# Recognizing a Charged Surface on an Archaeal Diadenosine Tetraphosphate Hydrolase

A charged protein surface is already well served by water. A binder must replace the interactions it strips from each carboxylate and ammonium group while covering whatever nonpolar area is available. This site on an archaeal diadenosine tetraphosphate hydrolase posed that problem to an antibody Fv: a helix bearing acidic and small hydrophobic side chains lay beside polar, lysine-bearing loops.

Target sequence: MDNCLFCGIVEERIPAYKIYEDNKHIAILDIYPAVRGQSLVLPKKHHGSYVFEMKEDDYVALMVASRNVAKLTDDKLRSLRTCMVMEGMEVNHAHIKLYPIYEVLTNIASGTIDLNKYPGHINTKHGERMSESELEKVLVKFK

Starting Fv: VH: DVQLQQSGAELVRPGASVKLSCKASGYDLTSVFLHWVKQTPVHGLEWIGAILPAAGYTAYSQKFKGKATKTADKSSSTAYMELRSLTSEDSAVYYCTIRQSGEDDEDYWGQGTLVTVSS VL: DIVMTQSPKSMSMSVGERVTLSCKASENVLDSLSWYQQKPEQSPKLLIYGASNRYTGVPDRFTGSGSATDFTLTLSSVQAEDLADYYCGQDLKWPKTFGAGTKLELK

The two are predicted to dock like this:
């Protein structure tokens, strides 16, 4: 699709930092990451961004690819875990956001965290644009 | 040219097992779902399940859990389905099929394998 | 499981007549509805996908329409080579499910 940012990336008309590829999917680094190594997993074919309306074949394949990328991310970036978010409010092409988590709040049960002020481990608001050199440093970890 | 070539007809005894094959040529089987479908005059077309060979992921219709087992050999681009504890209810034509969504969909069916379970 | 109900079960037609086949889903399948043609001793062949898109090589006399739960296949002018069984199938959710078929015969 000529007007789709992610289709342009898949067709290599738009540069991206690719960390994973299979026959039907790619994963790329987010260039406005909220956390280091934040990535997007997207199908090569254009699907609408509300993934819960995808055909089950396509939905399950995307979830399997996302799991593979999350495991790869934890291994290569040494995160404790990776969180997965589906939003799809800005680009109308199916994608799964992956957020590597390097630190987990340890003590909700002990009452050391004020739950009314706890911001959560994930904020989907865009971070600042990461420089090309910093993105390359992250990319090298996946090679 | 994409083709799904299925194994030949089977005549089998009740209680036995049979292993059907589906070889893809001209198509990379590893990262796509391959589906199996049963056809009988009584029940029509029934989905048995799917396999995603690269991930080893399988799914089965509830009706066929315990009856069917799907595997794949990535190096030969061949998917397999084994049917166990055969009865006359298992006599059917079995198809393998690939369907890809896209701007233009792709749809491929094997020629079908007739399984006859003799009483 | 999503039940697909086709009607009529069969119909007899003369060459050149207009034919309308019905397929109803027990749940909303969006536009994830396909129509297949099957001739004797052949595998099903895709005619229509996404409710209304013709598959490659399918003549324009075949038209699919509908959405959600109610779908129609129309042949504007039946030809002798169109004699077959016609199935609808949904692939939004697993298990993929198919209608019982409509048999199209010549008078």
């Amino acid at each position: 699709m000529d007007n789709c940012l992610f289709c342009g990336i898949v067709e290599e008309r738009i540069p991206a930092y690719k960390i994973y590829e299979d026959n039907k999917h790619i994963a790329i680094l987010d260039i406005y990451p909220a956390v280091r190594g934040q990535s997007l997993v997207l199908p090569k074919k254009h699907h609408g961004s509300y993934v819960f309306e995808m055909k089950e074949d396509d939905y399950v394949a995307l979830m399997v690819a996302s799991r593979n990328v999350a495991k790869l991310t934890d291994d290569k970036l040494r995160s404790l875990r990776t969180c997965m978010v589906m939003e799809g409010m800005e680009v109308n092409h199916a994608h799964i956001k992956l957020y590597p988590i390097y630190e987990v709040l340890t003590n909700i049960a002990s009452g050391t965290i004020d739950l009314n002020k706890y911001p959560g481990h994930i904020n989907t608001k865009h971070g600042e644009r990461m420089s090309e050199s910093e993105l390359e440093k992250v990319l090298v970890k996946f090679k | 040219d994409v083709q799904l070539q299925q194994s030949g007809a089977e005549l089998v005894r009740p209680g036995a097992s049979v292993k059907l094959s589906c070889k893809a040529s001209g198509y990379d089987l590893t990262s796509v779902f391959l589906h199996w479908v049963k056809q009988t005059p009584v029940h029509g077309l029934e989905w048995i399940g799917a396999i995603l060979p690269a991930a080893g992921y399988t799914a089965y219709s509830q009706k066929f859990k315990g009856k069917a087992t799907k595997t794949a050999d990535k190096s030969s681009s061949t998917a397999y389905m084994e049917l166990r504890s055969l009865t006359s209810e298992d006599s059917a034509v079995y198809y393998c099929t690939i369907r890809q969504s896209g701007e233009d969909d792709e749809d491929y069916w094997g020629q079908g394998t007739l399984v006859t379970v003799s009483s | 499981d999503i039940v697909m109900t086709q009607s009529p079960k069969s119909m007899s037609m003369s060459v050149g007549e207009r034919v309308t086949l019905s397929c109803k889903a027990s749940e909303n399948v969006l536009d994830s509805l396909s129509w297949y043609q099957q001739k004797p001793e052949q595998s099903p062949k895709l005619l229509i996908y996404g409710a209304s898109n013709r598959y490659t090589g399918v003549p324009d006399r075949f038209t699919g329409s509908g959405s959600a739960t109610d779908f129609t296949l129309t042949l504007s002018s039946v030809q002798a080579e169109d004699l077959a069984d016609y199935y609808c199938g949904q692939d939004l959710k697993w298990p993929k499910t198919f209608g019982a078929g409509t048999k199209l015969e010549l008078k």

All structures and effects reported here came from computational prediction, not measurement. Numbering is sequential along each chain. Binder residues are marked VH or VL, and residues without a chain label belong to the target. Each design was compared with its parent, the best design up to that point.

## 1. VH A54D

The first swap put aspartate in place of VH A54, a CDR-H2 residue with no persistent target contact. The prediction, in short, was better binding, and this design became the parent.

The aspartate made no lasting contact either. Elsewhere, VH S31 gained a hydrogen bond to target D22, and VH D105 lost its salt bridge with K55. The benefit may have been indirect, as these contacts did not clearly explain it.

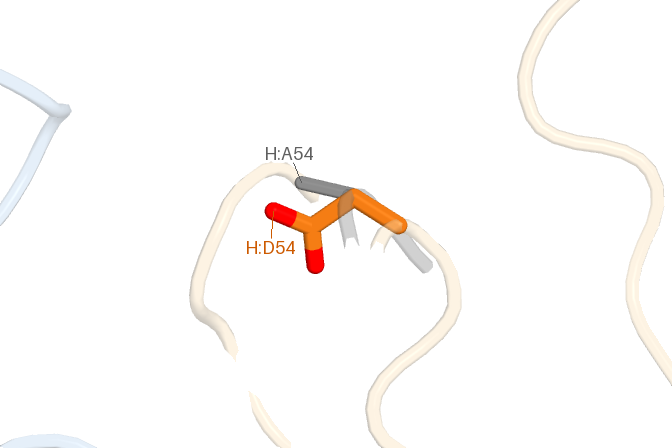
Close-up of VH A54D, with the old side chain gray and the new one orange; target residues, otherwise blue, are too distant to be drawn. Only one of the repeated predictions is pictured each time, with dashes for its possible hydrogen bonds; the description keeps to bonds found in a majority of the models.

## 2. VL L30K

VL L30 in CDR-L1, which rested against target E53, was changed to lysine. After the swap, the binder was expected to lose affinity relative to the parent, so leucine stayed.

The lysine formed a salt bridge with E53, and VL L92 came to lie against K55. The ion pair may have repaid too little for the water it displaced and the leucine packing it replaced.

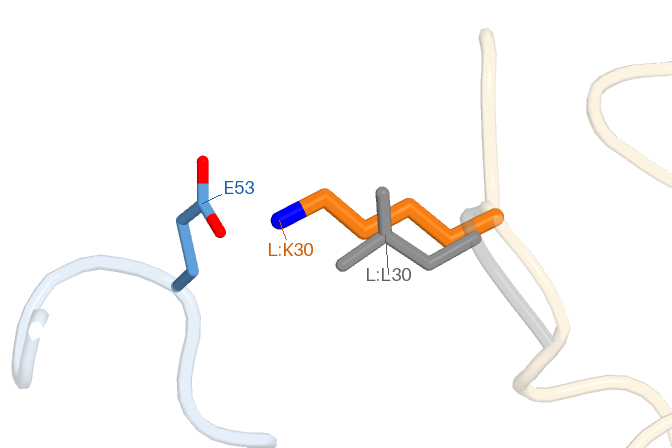
VL L30K beside target E53.

## 3. VH T30S

In CDR-H1, VH T30 only grazed target N23, and a swap to serine removed its methyl group. Judged against the parent, the modelled hold on the target was neither firmer nor looser, and the swap was not kept.

Serine made a hydrogen bond to the N23 backbone. Such a bond usually replaces one to water, which could explain the even result.

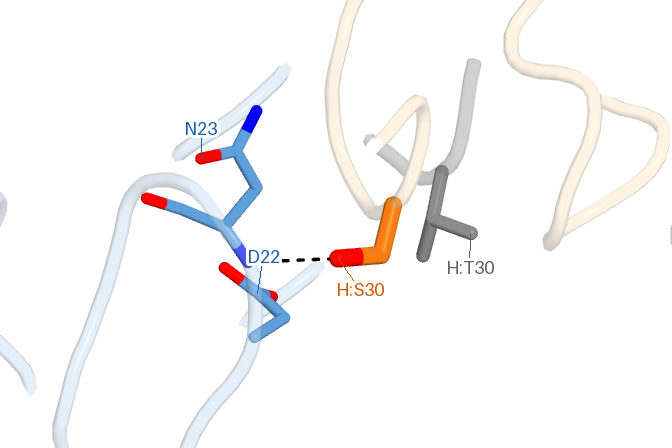
VH T30S with target D22 and N23.

## 4. VH D28N

VH D28 in CDR-H1 lay against target N23 and hydrogen-bonded to it through its own backbone. Modelling suggested that a swap to asparagine did not affect recognition, and the parent stood.

Asparagine preserved both interactions. A backbone hydrogen bond needs no side-chain charge, so the carboxylate was probably dispensable.

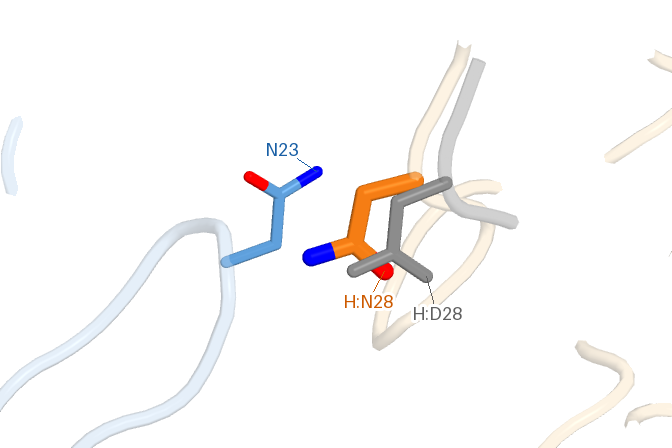
VH D28N next to target N23.

## 5. VL L92Y

Tyrosine replaced VL L92, a CDR-L3 residue joined to target E56 by a hydrogen bond between their backbones. The computed verdict was likely no change in binding, and leucine was retained.

The backbone bond survived, and VH S101 gained a hydrogen bond to K55. The position appeared to work mainly through its main chain, which either residue could supply.

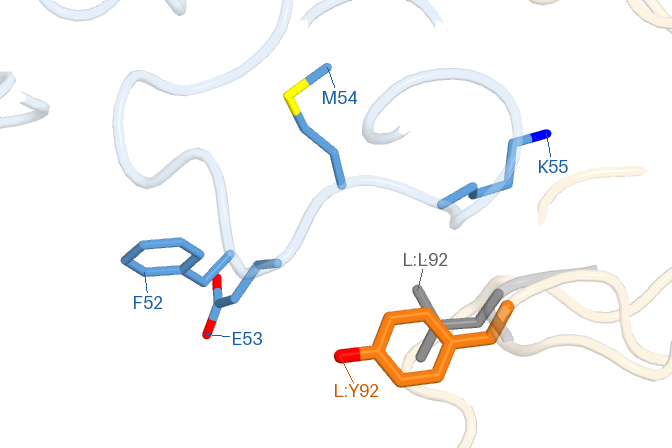
VL L92Y with target F52, E53, M54 and K55.

## 6. VH T30S, VH A55G and VH G102S

This design swapped VH T30 for serine, VH A55 for glycine and VH G102 for serine, one in each VH CDR. The threonine had brushed target N23, the alanine had brushed V64, and the glycine backbone had hydrogen-bonded to K45. Afterward, predicted affinity fell below the parent's, and the set was dropped.

VH S30 bonded to the N23 backbone, VH G55 had no stable contact, and VH S102 leaned on K55 instead of bonding to K45. Target K24 gained a hydrogen bond from VH Y27 and a salt bridge from VH E106. Since VH T30S alone had been neutral, suspicion fell on the other swaps. Adding or removing glycine alters a loop's conformational freedom, but neither change was tested separately.

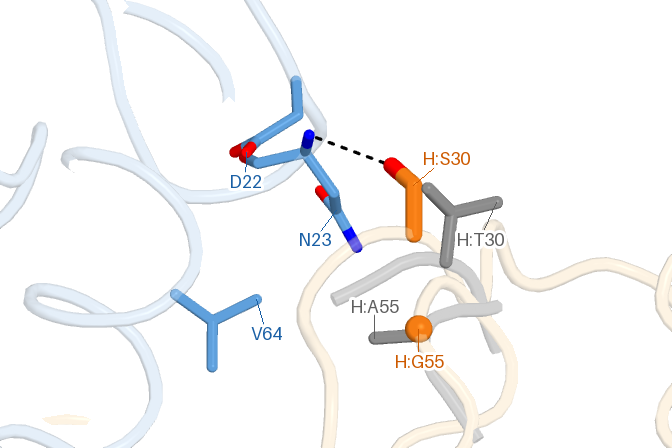
VH T30S and VH A55G with target D22, N23 and V64.

## 7. VH V32E, VH F33N and VH S101Q

Glutamate, asparagine and glutamine replaced VH V32, VH F33 and VH S101, respectively. In CDR-H1, the valine had touched target K24 and the phenylalanine had covered D57, V60 and A61. The CDR-H3 serine had touched K45 and hydrogen-bonded to D58. Against the parent, the predicted hold was far looser, and none of the swaps was kept.

VH E32 added a salt bridge with K24, and VH Q101 added a hydrogen bond to K45. VH N33 bonded to the backbone of target D57 but gave up the ring's packing. The bonds from VH D28 to N23 and from VH S31 to D22 also disappeared. Uncovering the helix's nonpolar patch was a plausible cause, although the swaps could not be judged individually.

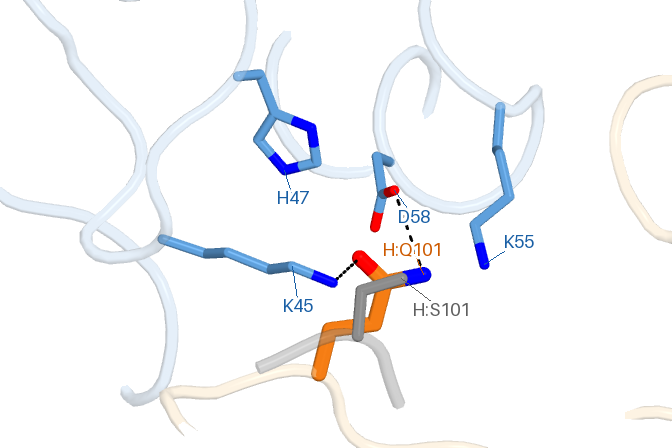
VH S101Q among target K45, H47, K55 and D58.

## 8. VH S31G

VH S31 in CDR-H1, which hydrogen-bonded to target D22, was reduced to glycine. The model suggested that this enhanced recognition, and the design became the new parent.

Glycine made only glancing contact with D22, K24, H25 and A61, but its neighbors engaged N23 more fully. VH Y27 gained a hydrogen bond to that residue, and VH T30 bonded to its backbone, including a link between the main chains. VH S101 lost its bond to D58. Glycine's small size or flexibility probably let CDR-H1 settle more closely against the target loop.

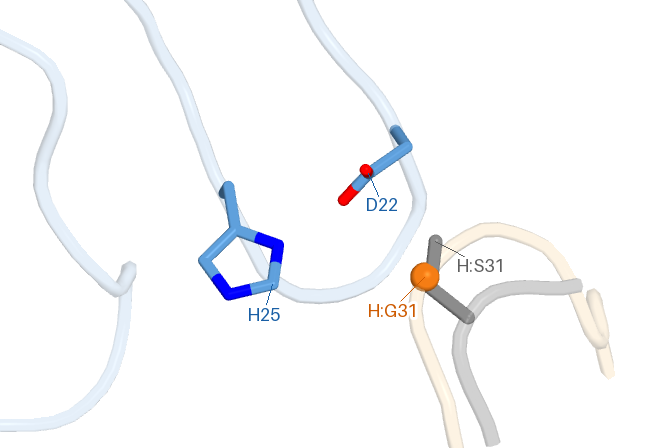
VH S31G with target D22 and H25.

## 9. VH R99H

Histidine replaced VH R99 in CDR-H3, whose positive charge sat near that of target K55. In brief, binding was predicted to stay about the same, and arginine remained.

Histidine only skimmed target K55 and D57. VH Q100 gained packing against K24, while VH E103 lost its contacts with M1 and VH D104 lost a backbone bond to K45. Any relief of repulsion may have been offset by those losses.

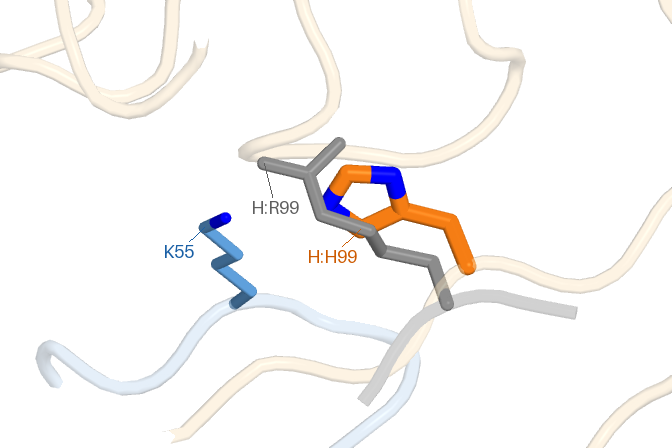
VH R99H near target K55.

## 10. VH D28N

Asparagine was tried again at VH D28, now in the parent carrying VH G31. The aspartate still lay against target N23 and bonded to it through the backbone. After the swap, expected affinity was level with the parent's, and aspartate stayed.

Both contacts persisted, suggesting that this charge mattered little even with the neighboring hydrogen bonds rearranged.

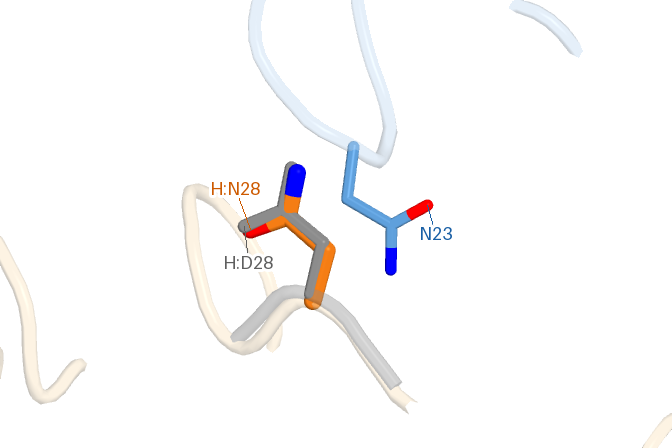
VH D28N alongside target N23.

## 11. VH V32Y

VH V32, nestled against target N23 and K24, was enlarged to tyrosine. Compared with the parent, this design had a looser computed grip and was set aside.

Tyrosine touched K24 but no longer N23, and VH Y27 and VH D28 also lost their contacts with N23. VH T30 gained a backbone bond to N23, and VL L30 gained packing against E53. The bulky ring probably disturbed the close fit of CDR-H1 that valine allowed.

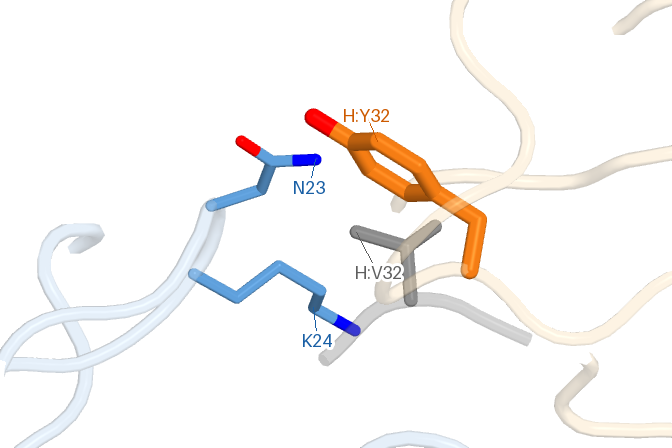
VH V32Y with target N23 and K24.

## 12. VL D91E

VL D91 in CDR-L3 lay against target K55 and formed a salt bridge with it. According to the model, lengthening it to glutamate left recognition unaffected, so the parent was unchanged.

Glutamate kept both the packing and the ion pair. The flexible lysine could presumably accommodate an extra methylene group in its partner.

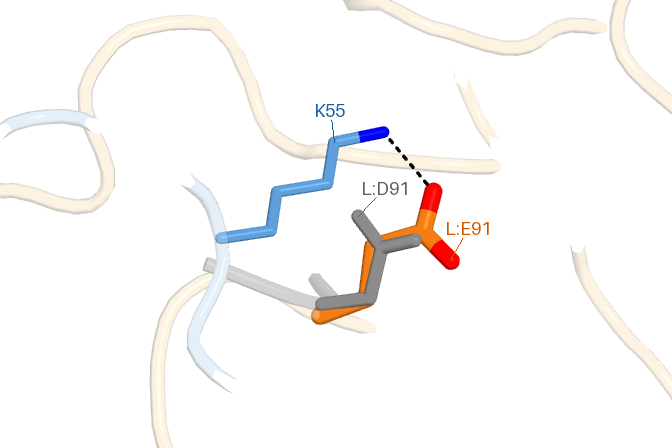
VL D91E beside target K55.

## 13. VL D91N

The same partner of target K55, VL D91, was next changed to asparagine, similar in shape but uncharged. The prediction came down to no likely change in binding, and the swap was not adopted.

Asparagine kept the packing without the salt bridge, and VL L92 gained contact with K55. VH R99 no longer sat close to that lysine, while hydrogen bonds from VH S101 to K55 and from VH E103 to M1 were lost. Either the ion pair contributed little, or the surrounding changes compensated for it.

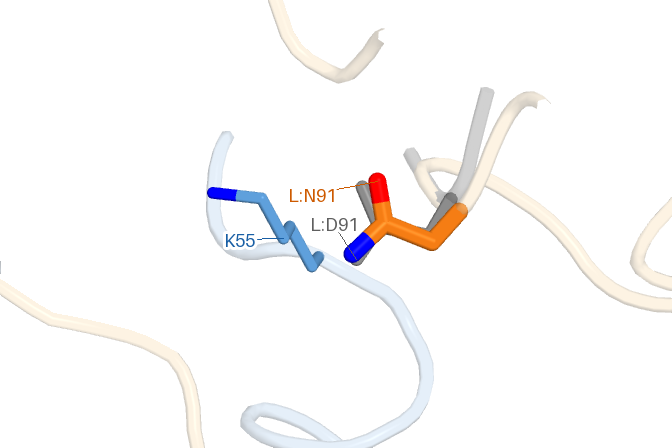
VL D91N beside target K55.

## 14. VH T30K, VH Y57L and VL W94Y

This design put lysine at VH T30, leucine at VH Y57 and tyrosine at VL W94. The threonine had touched target D22 and bonded to the N23 backbone, and the CDR-H2 tyrosine had covered V60 and V64. The CDR-L3 tryptophan had spanned target E56, D57 and V60, hydrogen-bonding to D57 and, through its backbone, to E56. The swaps brought a large predicted loss of affinity relative to the parent and were discarded.

The binder could not be placed reliably on the target, so there were no trustworthy contacts to explain the loss.

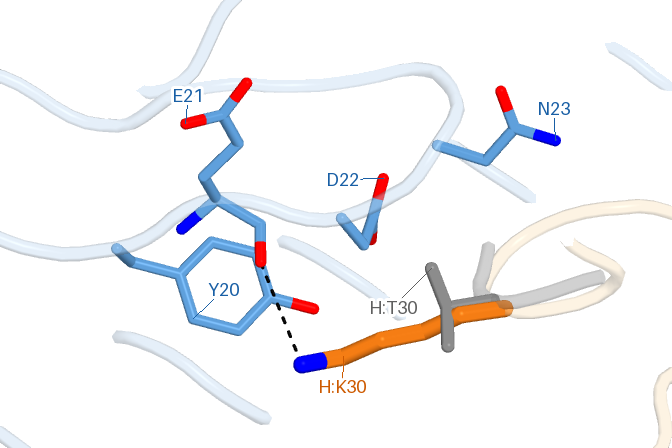
VH T30K with target Y20, E21, D22 and N23.

## 15. VL W94Y

Here tyrosine alone replaced VL W94, the residue lying across target E56, D57 and V60. Judged against the parent, the modelled hold was far looser, and tryptophan stayed.

Tyrosine still touched E56 and hydrogen-bonded to target D57, but it lost the packing against D57 and V60 and the backbone bond to E56. Several CDR-H1 contacts with D22 and N23 also went, despite some gains elsewhere. The broad indole seemed to provide coverage that a smaller ring could not. This swap could have accounted for much of the loss in design 14, though that did not clear its companions.

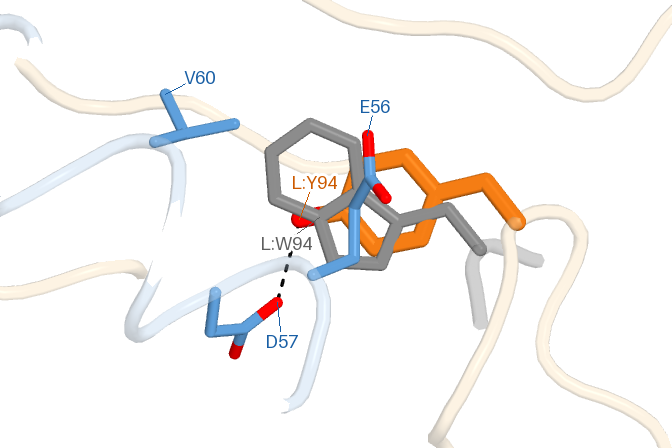
VL W94Y with target E56, D57 and V60.

## 16. VH T30S, VH Y57D and VL K96F

Serine replaced VH T30, which contacted target D22 and N23, and aspartate replaced VH Y57, which covered V60 and V64. In CDR-L3, phenylalanine replaced VL K96, a salt-bridge partner of target D57. Modelling suggested that the combination enhanced recognition, and all three swaps were kept.

VH S30 preserved the threonine's contacts. VH D57 gave up V60 but stayed against V64 and formed a salt bridge with R67, while VL F96 rested against target D57. Target K24 gained packing from VH Q100 and a salt bridge from VH E106, and VH S101 switched its hydrogen bond from K55 to D58. VH E103 lost its bond to M1, and a close approach of like charges between VH D54 and target D22 disappeared.

Pairing with R67 may have helped, as may avoiding the cost of dehydrating a lysine. VH T30S had been neutral in an earlier parent, but no single swap could be credited here.

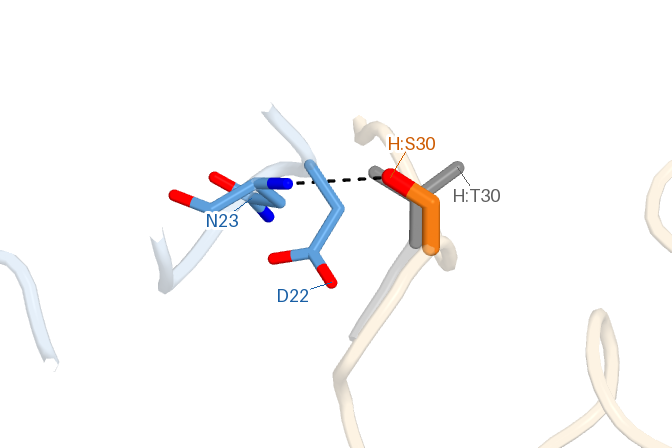
VH T30S with target D22 and N23.

## What the target wants from a binder

Design 16 was the best overall, with far better predicted binding than the starting Fv. It carried VH T30S, VH S31G, VH A54D, VH Y57D and VL K96F.

Final Fv: VH: DVQLQQSGAELVRPGASVKLSCKASGYDLSGVFLHWVKQTPVHGLEWIGAILPDAGDTAYSQKFKGKATKTADKSSSTAYMELRSLTSEDSAVYYCTIRQSGEDDEDYWGQGTLVTVSS VL: DIVMTQSPKSMSMSVGERVTLSCKASENVLDSLSWYQQKPEQSPKLLIYGASNRYTGVPDRFTGSGSATDFTLTLSSVQAEDLADYYCGQDLKWPFTFGAGTKLELK

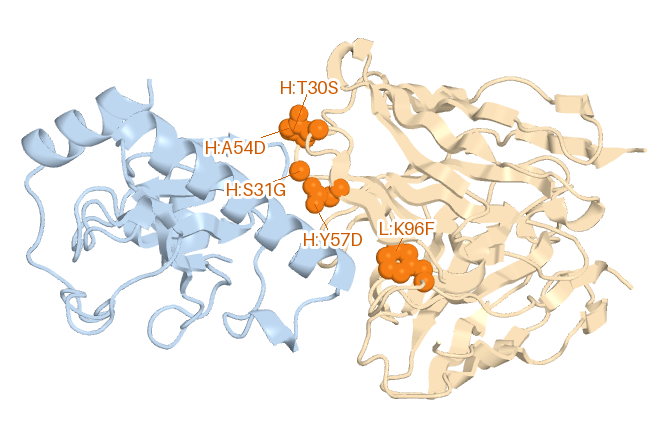
The whole final complex, with the target pale blue, the binder pale orange and side chains that differ from the start as orange spheres.

On the target helix, the predictions favored broad aromatic cover. VL W94 over E56, D57 and V60 had the clearest support, while the case for VH F33 over D57, V60 and A61 rested on a combined swap. VH H35 bonded to target D57 and VH L52 touched V64, though neither was varied. Aspartate at VH 57, facing R67, and phenylalanine at VL 96 were favored as part of a set.

At target D22 to K24, the predictions favored a compact CDR-H1 able to make backbone hydrogen bonds: serine or threonine at VH 30, glycine at VH 31 and valine at VH 32. In the final model, acidic VH D104 and VH E106 paired with K24. Aspartate was also preferred at VH 54, for no clear structural reason, whereas VH 28, VH 99, VL 91 and VL 92 tolerated the alternatives tried.

The predictions argued against a smaller ring at VL 94, a bulky one at VH 32 and lysine in place of VL L30. New salt bridges appeared in both better and worse designs, so on this charged surface an added ion pair was a poor guide unless the surrounding packing and loop fit were weighed with it.